The target is an Apple domain-containing protein from Didymodactylos carnosus.

Target sequence: MKTVRYSMMSQYFLRWLLFIDLVCSQFQSRIHVGDFGTSFAPADPIELINTISVSSQIRCAQTCNVNPLCRTFDYDTLSKRCRLFEGEIATGQVNRSAAIPPTSRVSSIAYTQQLYLAYNQTCDQCQVNRYLLCINNTCQCPPHTYWNGHMCLNEGYNGSLCQNDEWCRNDKNLTCSSSHLCGECIH

Starting minibinder: VEVEVEEDDEEEDDDDGITITDMTIYFYFPDGSVLVVRIHSIVKSSSDGRELTIRMTITATLQ

Co-folded model of the target and the binder:
Amino acid sequence: MKTVRYSMMSQYFLRWLLFIDLVCSQFQSRIHVGDFGTSFAPADPIELINTISVSSQIRCAQTCNVNPLCRTFDYDTLSKRCRLFEGEIATGQVNRSAAIPPTSRVSSIAYTQQLYLAYNQTCDQCQVNRYLLCINNTCQCPPHTYWNGHMCLNEGYNGSLCQNDEWCRNDKNLTCSSSHLCGECIH
Amino acid sequence: VEVEVEEDDEEEDDDDGITITDMTIYFYFPDGSVLVVRIHSIVKSSSDGRELTIRMTITATLQ
């Protein structure tokens, strides 16, 4: 039995869960399992959702898969450490230094545009879905992601390219400037 | 919010690379309510261990 500390991200995940009343969802995900001796460095430390202890990589994968914010995780088979991250693997770095335990592996959930075909449809179209959430009776991007016309992508940080405010981490108080870069709102 | 993970049954068929697992996650809110998330997974591992396919059935209940 393991206790996980509350994090800022869990407010959005908890809102999603709180609106689930007797929900039964079924879906399939594909996960790429990386090399031994790797760990994940997210683009920003706030992207670490949780650090938990689980008995296997499959259990770590389950925990990430049930959380719509989780896109990357690493698992150490020796220490049983499972770390869950918001960012897509390509948005961060996969570390391979000698300090990384040889039993640690970075893994990621595979994305394709076909997973997002229900975007902006009625919620009956995203029932089997960790990729889209039902908001106001329509299928929308989860928190900390935005719709780019094809899929939900991670919101950007200070200095990231943007077309509108929704491309920027609103939970970091960032908006899109006239030069198309995410930055803090100035008062 | 405190989170508790309970690892339930696991059945593994090494010949097929298929694992069937059950897990329960408990979310304890400050107002005393508890969200119970039950997860049943069928996981297929590729022969080289580089790809997992997970089919999940998730049931969430607020207590």

All structures and all shifts in binding were computed, and none was checked by experiment.

Design 1 made the swaps E4D and A60V in the starting binder, the initial baseline. Glu4 had rested on target Met1, while Ala60 touched target Ile20 and bonded through its backbone to target Leu22. The modelled interface was essentially unchanged, and the baseline stayed. Asp4 hydrogen-bonded to target Thr3, and Val60 kept the Ile20 contact without the backbone bond, so gains and losses may have cancelled.

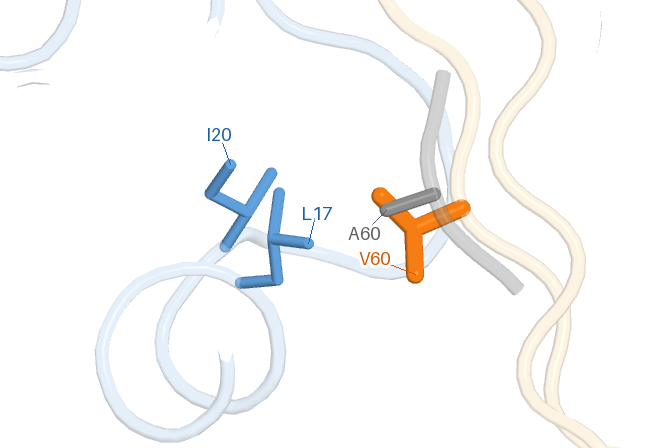
A60V beside target Leu17 and Ile20, with the old side chain gray, the new one orange and target residues blue. In every panel, a dashed line is a polar contact in that particular model; a bond that most other predictions lack is treated as absent in the text.

Design 2 combined D22P, F29L and T61E. The backbone of Asp22 had bonded to target Arg59, Phe29 lay against target Leu14, and Thr61 grazed target Leu22. This design was expected to be a weaker binder. Pro22 kept the bond, but neither Leu29 nor Glu61 held a contact, and binder Leu35 left target Leu17. Thinner hydrophobic packing may have contributed.

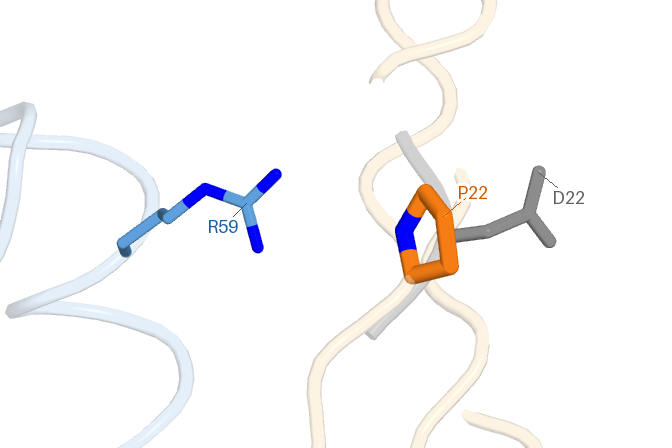
D22P with target Arg59.

Design 3 carried D9V, F29L and M56E. Asp9 had brushed target Arg59, Phe29 met target Leu14, and Met56 nestled against target Phe27, Gln62 and Asn65. The modelled interface deteriorated. Glu56 gained a hydrogen bond to Asn65 but lost its packing on the aromatic ring, Leu29 made no lasting contact, and binder Glu10 lost its salt bridge to Arg59. A carboxylate probably suited the partly nonpolar site at position 56 poorly.

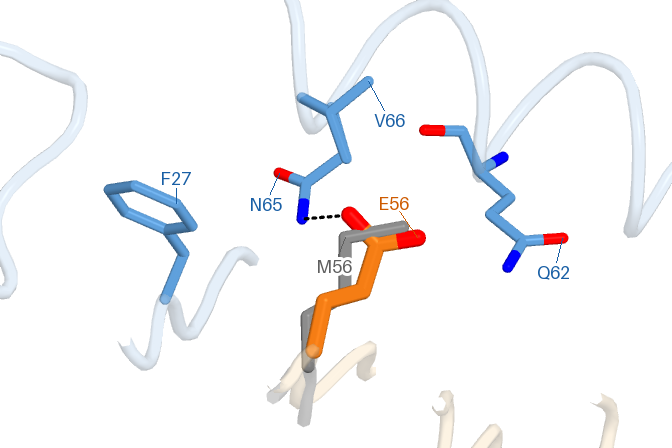
M56E among target Phe27, Gln62, Asn65 and Val66.

Design 4 introduced D22N, F27Y and F29L. Asp22 had bonded to target Arg59, while binder Phe27 covered target Phe13, Leu14 and Leu17, with Phe29 also on Leu14. A much weaker binder was expected, and no reliable binding arrangement emerged. Burying a tyrosine hydroxyl against that greasy helix could have been costly, but there were no trustworthy contacts to support this.

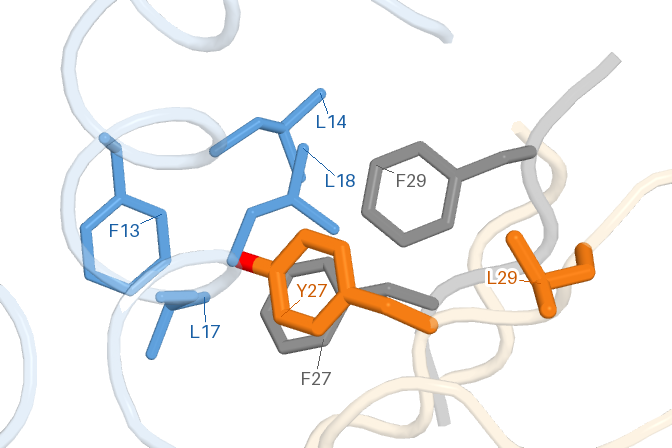
F27Y and F29L, overlaid on the earlier pose, near target Phe13, Leu14, Leu17 and Leu18.

Design 5 comprised E7D, M23T, F29L and L52I. Glu7 had formed salt bridges with target Lys2 and Arg59 and hydrogen bonds with target Ser55. Met23 touched target Gln62, Phe29 touched target Leu14, and Leu52 paired its backbone with target Ile31 while leaning on target Val33. The modelled interface deteriorated as the binder docked differently. Thr23 met target Phe27 and Gln62, and Leu29 met Val33, but Asp7 and Ile52 were disengaged. Aspartate's shorter reach or isoleucine's branching may have loosened an anchor.

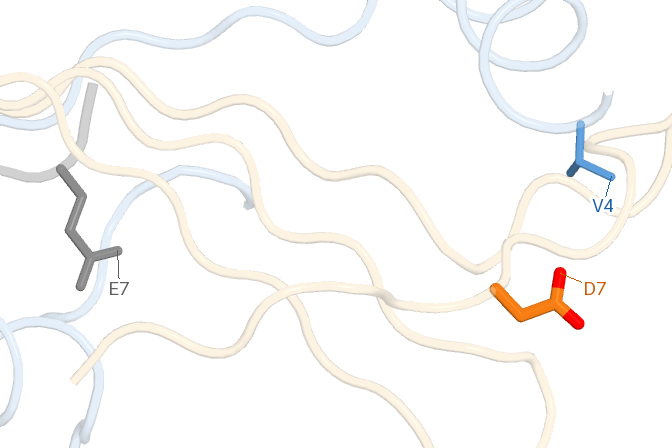
E7D near target Val4, with the old binder superposed on the new pose.

Design 6 brought together V3A, F29L and R50S. Val3 had paired with target Val4, and Phe29 rested on target Leu14. Arg50, backbone-bonded to target Val33, formed a salt bridge with target Asp35 but also lay near target Arg105. The design was expected to be a stronger binder and became the baseline. Ser50 kept the backbone bond, while Ala3 only skimmed target Arg5 and Tyr6, and Leu29 skimmed Leu14. Relief of repulsion between the arginines may have outweighed the lost salt bridge. The result also showed that F29L, shared by the preceding weaker designs, could be tolerated.

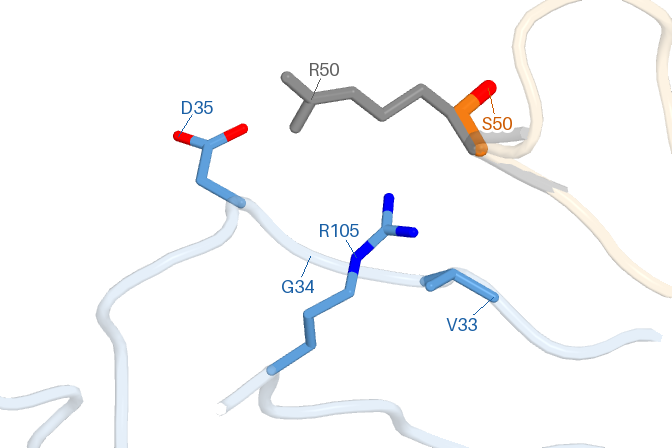
R50S with target Val33, Gly34, Asp35 and Arg105.

Design 7 added E4Y and L62R. Glu4 now lay on target Thr3, and Leu62 had no stable partner. Predicted binding stayed about level, so neither swap was kept. Tyr4 spread across target Thr3 and Arg5, Arg62 just reached target Leu18 and Asp21, and binder Phe27 lost target Leu14. The added contacts were apparently too peripheral to yield a net gain.

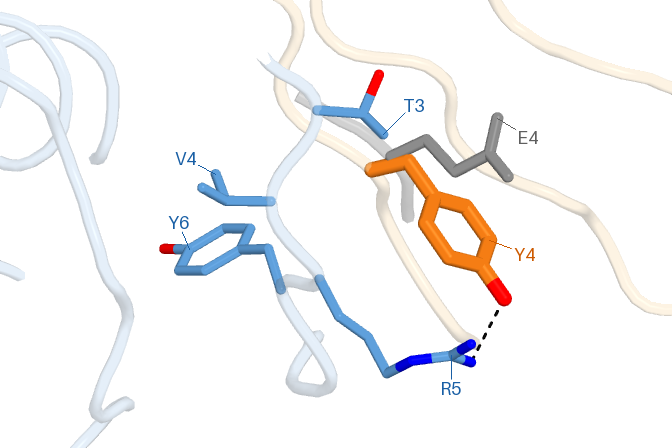
E4Y along target Thr3, Val4, Arg5 and Tyr6.

Design 8 paired F27W with L52D. Binder Phe27 had sat on the helix bearing target Phe13, Leu14 and Leu17, and Leu52 had engaged target Ile31 and Val33. The modelled interface deteriorated sharply. In a different pose, Trp27 lay on target Val33, Gln57, Ile58 and Ala61, and Asp52 had no settled contact. Either the larger ring or a charge facing nonpolar residues could have dislodged the binder.

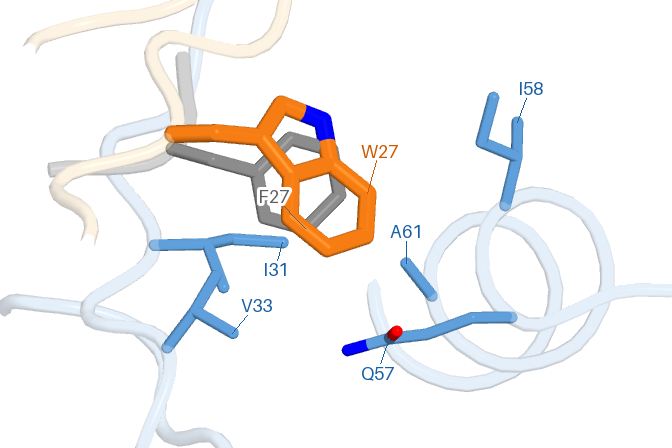
F27W with target Ile31, Val33, Gln57, Ile58 and Ala61, the old binder superposed on the new pose.

Design 9 contained V5Q and T53I. Val5 had lain against target Val4 and Tyr6, and Thr53 against target Gln28. The modelled interface improved, and both swaps entered the baseline. Gln5 retained the packing, paired its backbone with Val4, and hydrogen-bonded to target Tyr6 and Thr63. Ile53 extended from Gln28 to target Arg30. The amide probably helped fix the binder's first strand, while the larger, strand-favoring isoleucine covered more surface, though their contributions were not separated.

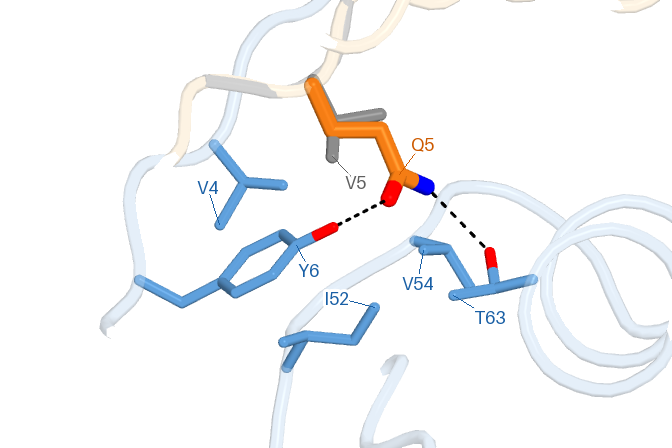
V5Q among target Val4, Tyr6, Ile52, Val54 and Thr63.

Design 10 applied E2R, A3F, E7Q and I58L. Glu2 had brushed target Arg5, Tyr6 and Ser7, and Ala3 now paired with Tyr6. Glu7 engaged target Lys2, Ser55 and Arg59, while Ile58 touched target Ile20, Phe27 and Val66. The result was expected to be a far weaker binder. Arg2 and Phe3 lost contact, Gln7 kept Ser55 and Arg59 but not Lys2, and Leu58 packed only against Phe27. Binder Val1 also unpaired from target Met8. Added bulk and a more positive charge may have peeled the first strand from its basic partner.

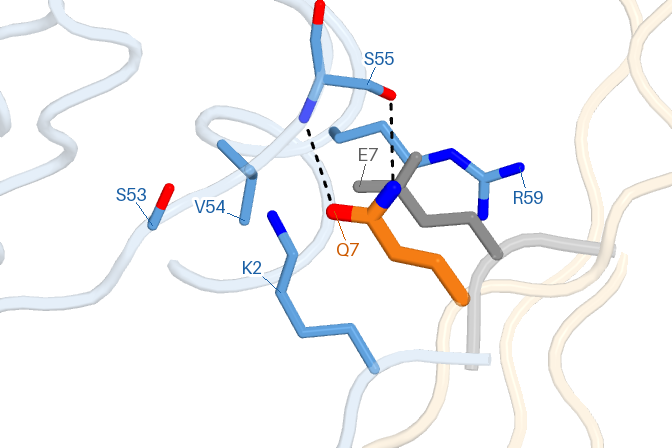
E7Q with target Lys2, Ser53, Val54, Ser55 and Arg59.

Design 11 used D8W and E10L. Both original residues had held target Arg59, Asp8 through its backbone and Glu10 through a salt bridge. Here the modelled interface deteriorated greatly. Trp8 scarcely reached the arginine, Leu10 made no stable contact, and binder Val1 and Ala3 lost their backbone pairing. The acidic pair had probably helped tether this strand in a way that hydrophobic side chains could not.

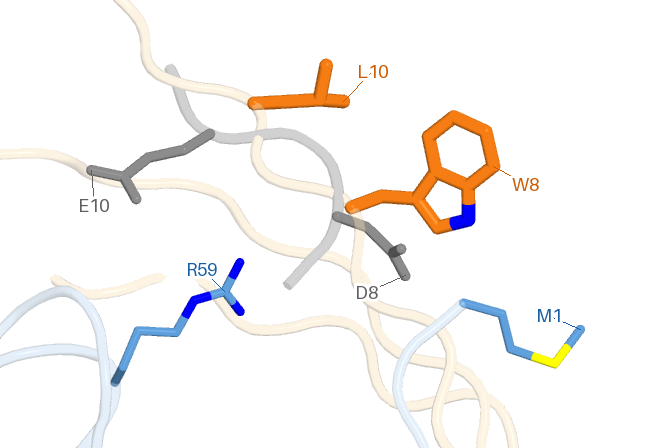
D8W and E10L near target Met1 and Arg59.

Design 12 consisted of Q5D, E6L, I53V and T61V. Gln5 had engaged target Val4, Tyr6 and Thr63, and Glu6 lay on target Met1 and Thr3. Ile53 spanned target Gln28 and Arg30, and Thr61 grazed target Asp21. It was expected to be a much weaker binder. Leu6 took over the pairing with Val4, Asp5 lost its hydrogen bonds, and binder Val1 and Ala3 came unpaired. Val53 reached only Gln28, and Val61 remained marginal. The first strand appeared to have slipped out of register.

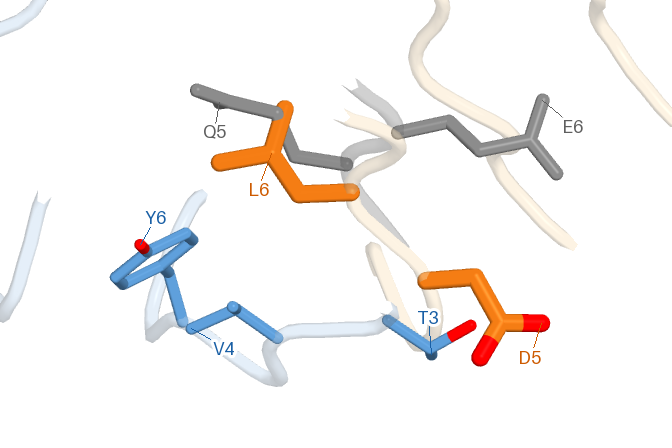
Q5D and E6L beside target Thr3, Val4 and Tyr6, with the old binder superposed on the new pose.

Design 13 joined E11T, T21A, I54N and I58L. Glu11 had no regular partner, Thr21 hydrogen-bonded to target Gln62, Ile54 rested on target Ile31 and Ala61, and Ile58 on target Ile20, Phe27 and Val66. A stronger binder was expected, and this design became the baseline. Thr11 remained free, Ala21 bonded to Gln62 through its backbone, and Leu58 preserved the isoleucine's contacts. Asn54 traded its packing for a hydrogen bond to target Asn65, binder Leu52 now also packed on Ile31, and binder Glu7 regained a salt bridge to target Arg59. The new polar links may explain the gain, and I58L alone seemed unlikely to have caused the decline in design 10.

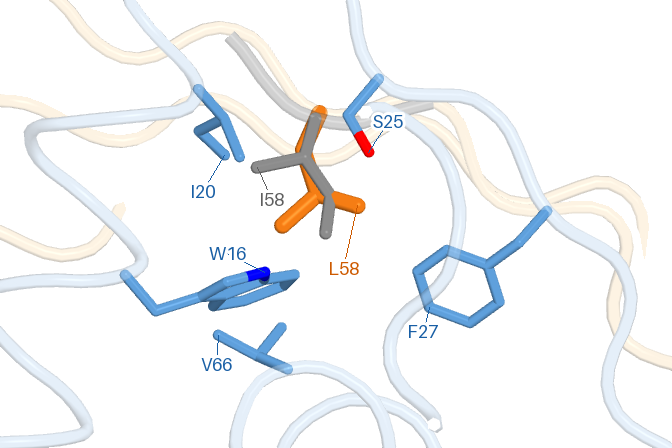
I58L with target Trp16, Ile20, Ser25, Phe27 and Val66.

Design 14 made the swaps L35V and L52K. Leu35 had lain on target Leu17 and Leu18, and Leu52 on target Ile31 and Val33. The modelled interface deteriorated severely, with the binder repositioned and neither new residue engaged. Valine may have been too short, and lysine ill-suited to a nonpolar site. Isoleucine, aspartate and lysine at position 52 had each accompanied a changed pose, although always alongside other swaps.

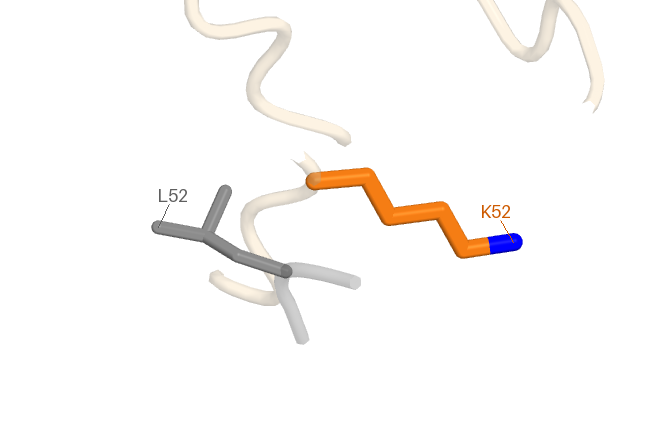
L52K, with the old binder superposed on the new pose and no target residue near enough to draw.

Design 15 combined Y28N, L35W and G49D. Tyr28 had lightly touched target Arg5, Leu35 covered target Leu17 and Leu18, and Gly49 skimmed target Val33 and Arg105. This design was expected to be a far weaker binder. In an altered pose, Asn28 bonded to the target strand from Arg30 to Val33, while Trp35 and Asp49 found no lasting partners. Together with L35V, this suggested that the site favored leucine's size and shape, though neither design isolated the position.

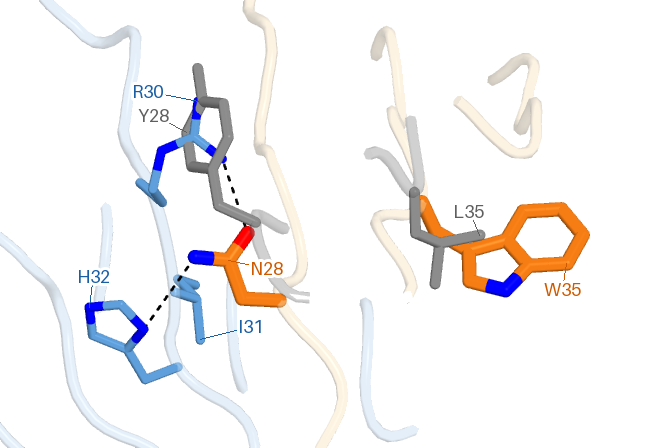
Y28N and L35W with target Arg30, Ile31 and His32, the old binder superposed on the new pose.

Design 13 was the best overall. It carried V3A, V5Q, E11T, T21A, F29L, R50S, T53I, I54N and I58L, had a confidently modelled interface, and was expected to be a much stronger binder than the start.

Its sequence: VEAEQEEDDETEDDDDGITIADMTIYFYLPDGSVLVVRIHSIVKSSSDGSELINRMTLTATLQ

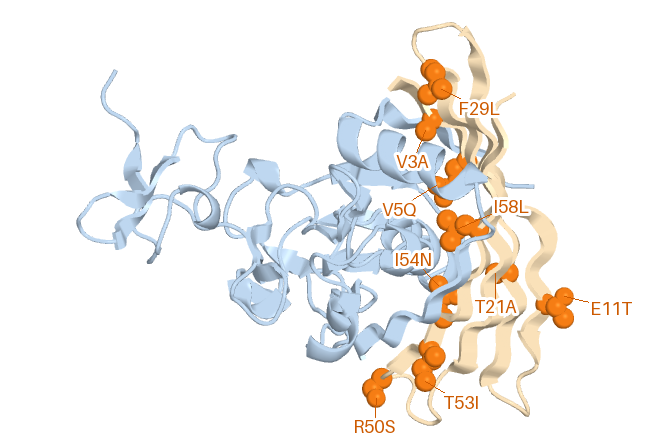
The whole final complex, with the target pale blue, the binder pale orange and side chains that differ from the start as orange spheres.

The predictions favored a binder that paired two of its strands with the target's, one along target Lys2 to Met8 and the other along target Ser25 to Val33. The first was best served by a small residue at position 3, glutamine at 5 to reach target Tyr6 and Thr63, and acidic residues at 7, 8 and 10 near target Arg59. Along the other, the predictions favored serine at 50, leucine at 52, isoleucine at 53, asparagine at 54 facing target Asn65, and methionine at 56 and leucine or isoleucine at 58 against target Phe27 and Val66. Binder Phe27 and Leu35 supplied nonpolar cover for the target helix around Leu17.

Because swaps always came in groups, these preferences remain inferences. The predictions disfavored charge at binder positions 52 and 56, replacement of Phe27, Leu35 or Leu52 even by related residues, loss of the acids near target Arg59, and changes that disturbed the pairing of the first strand.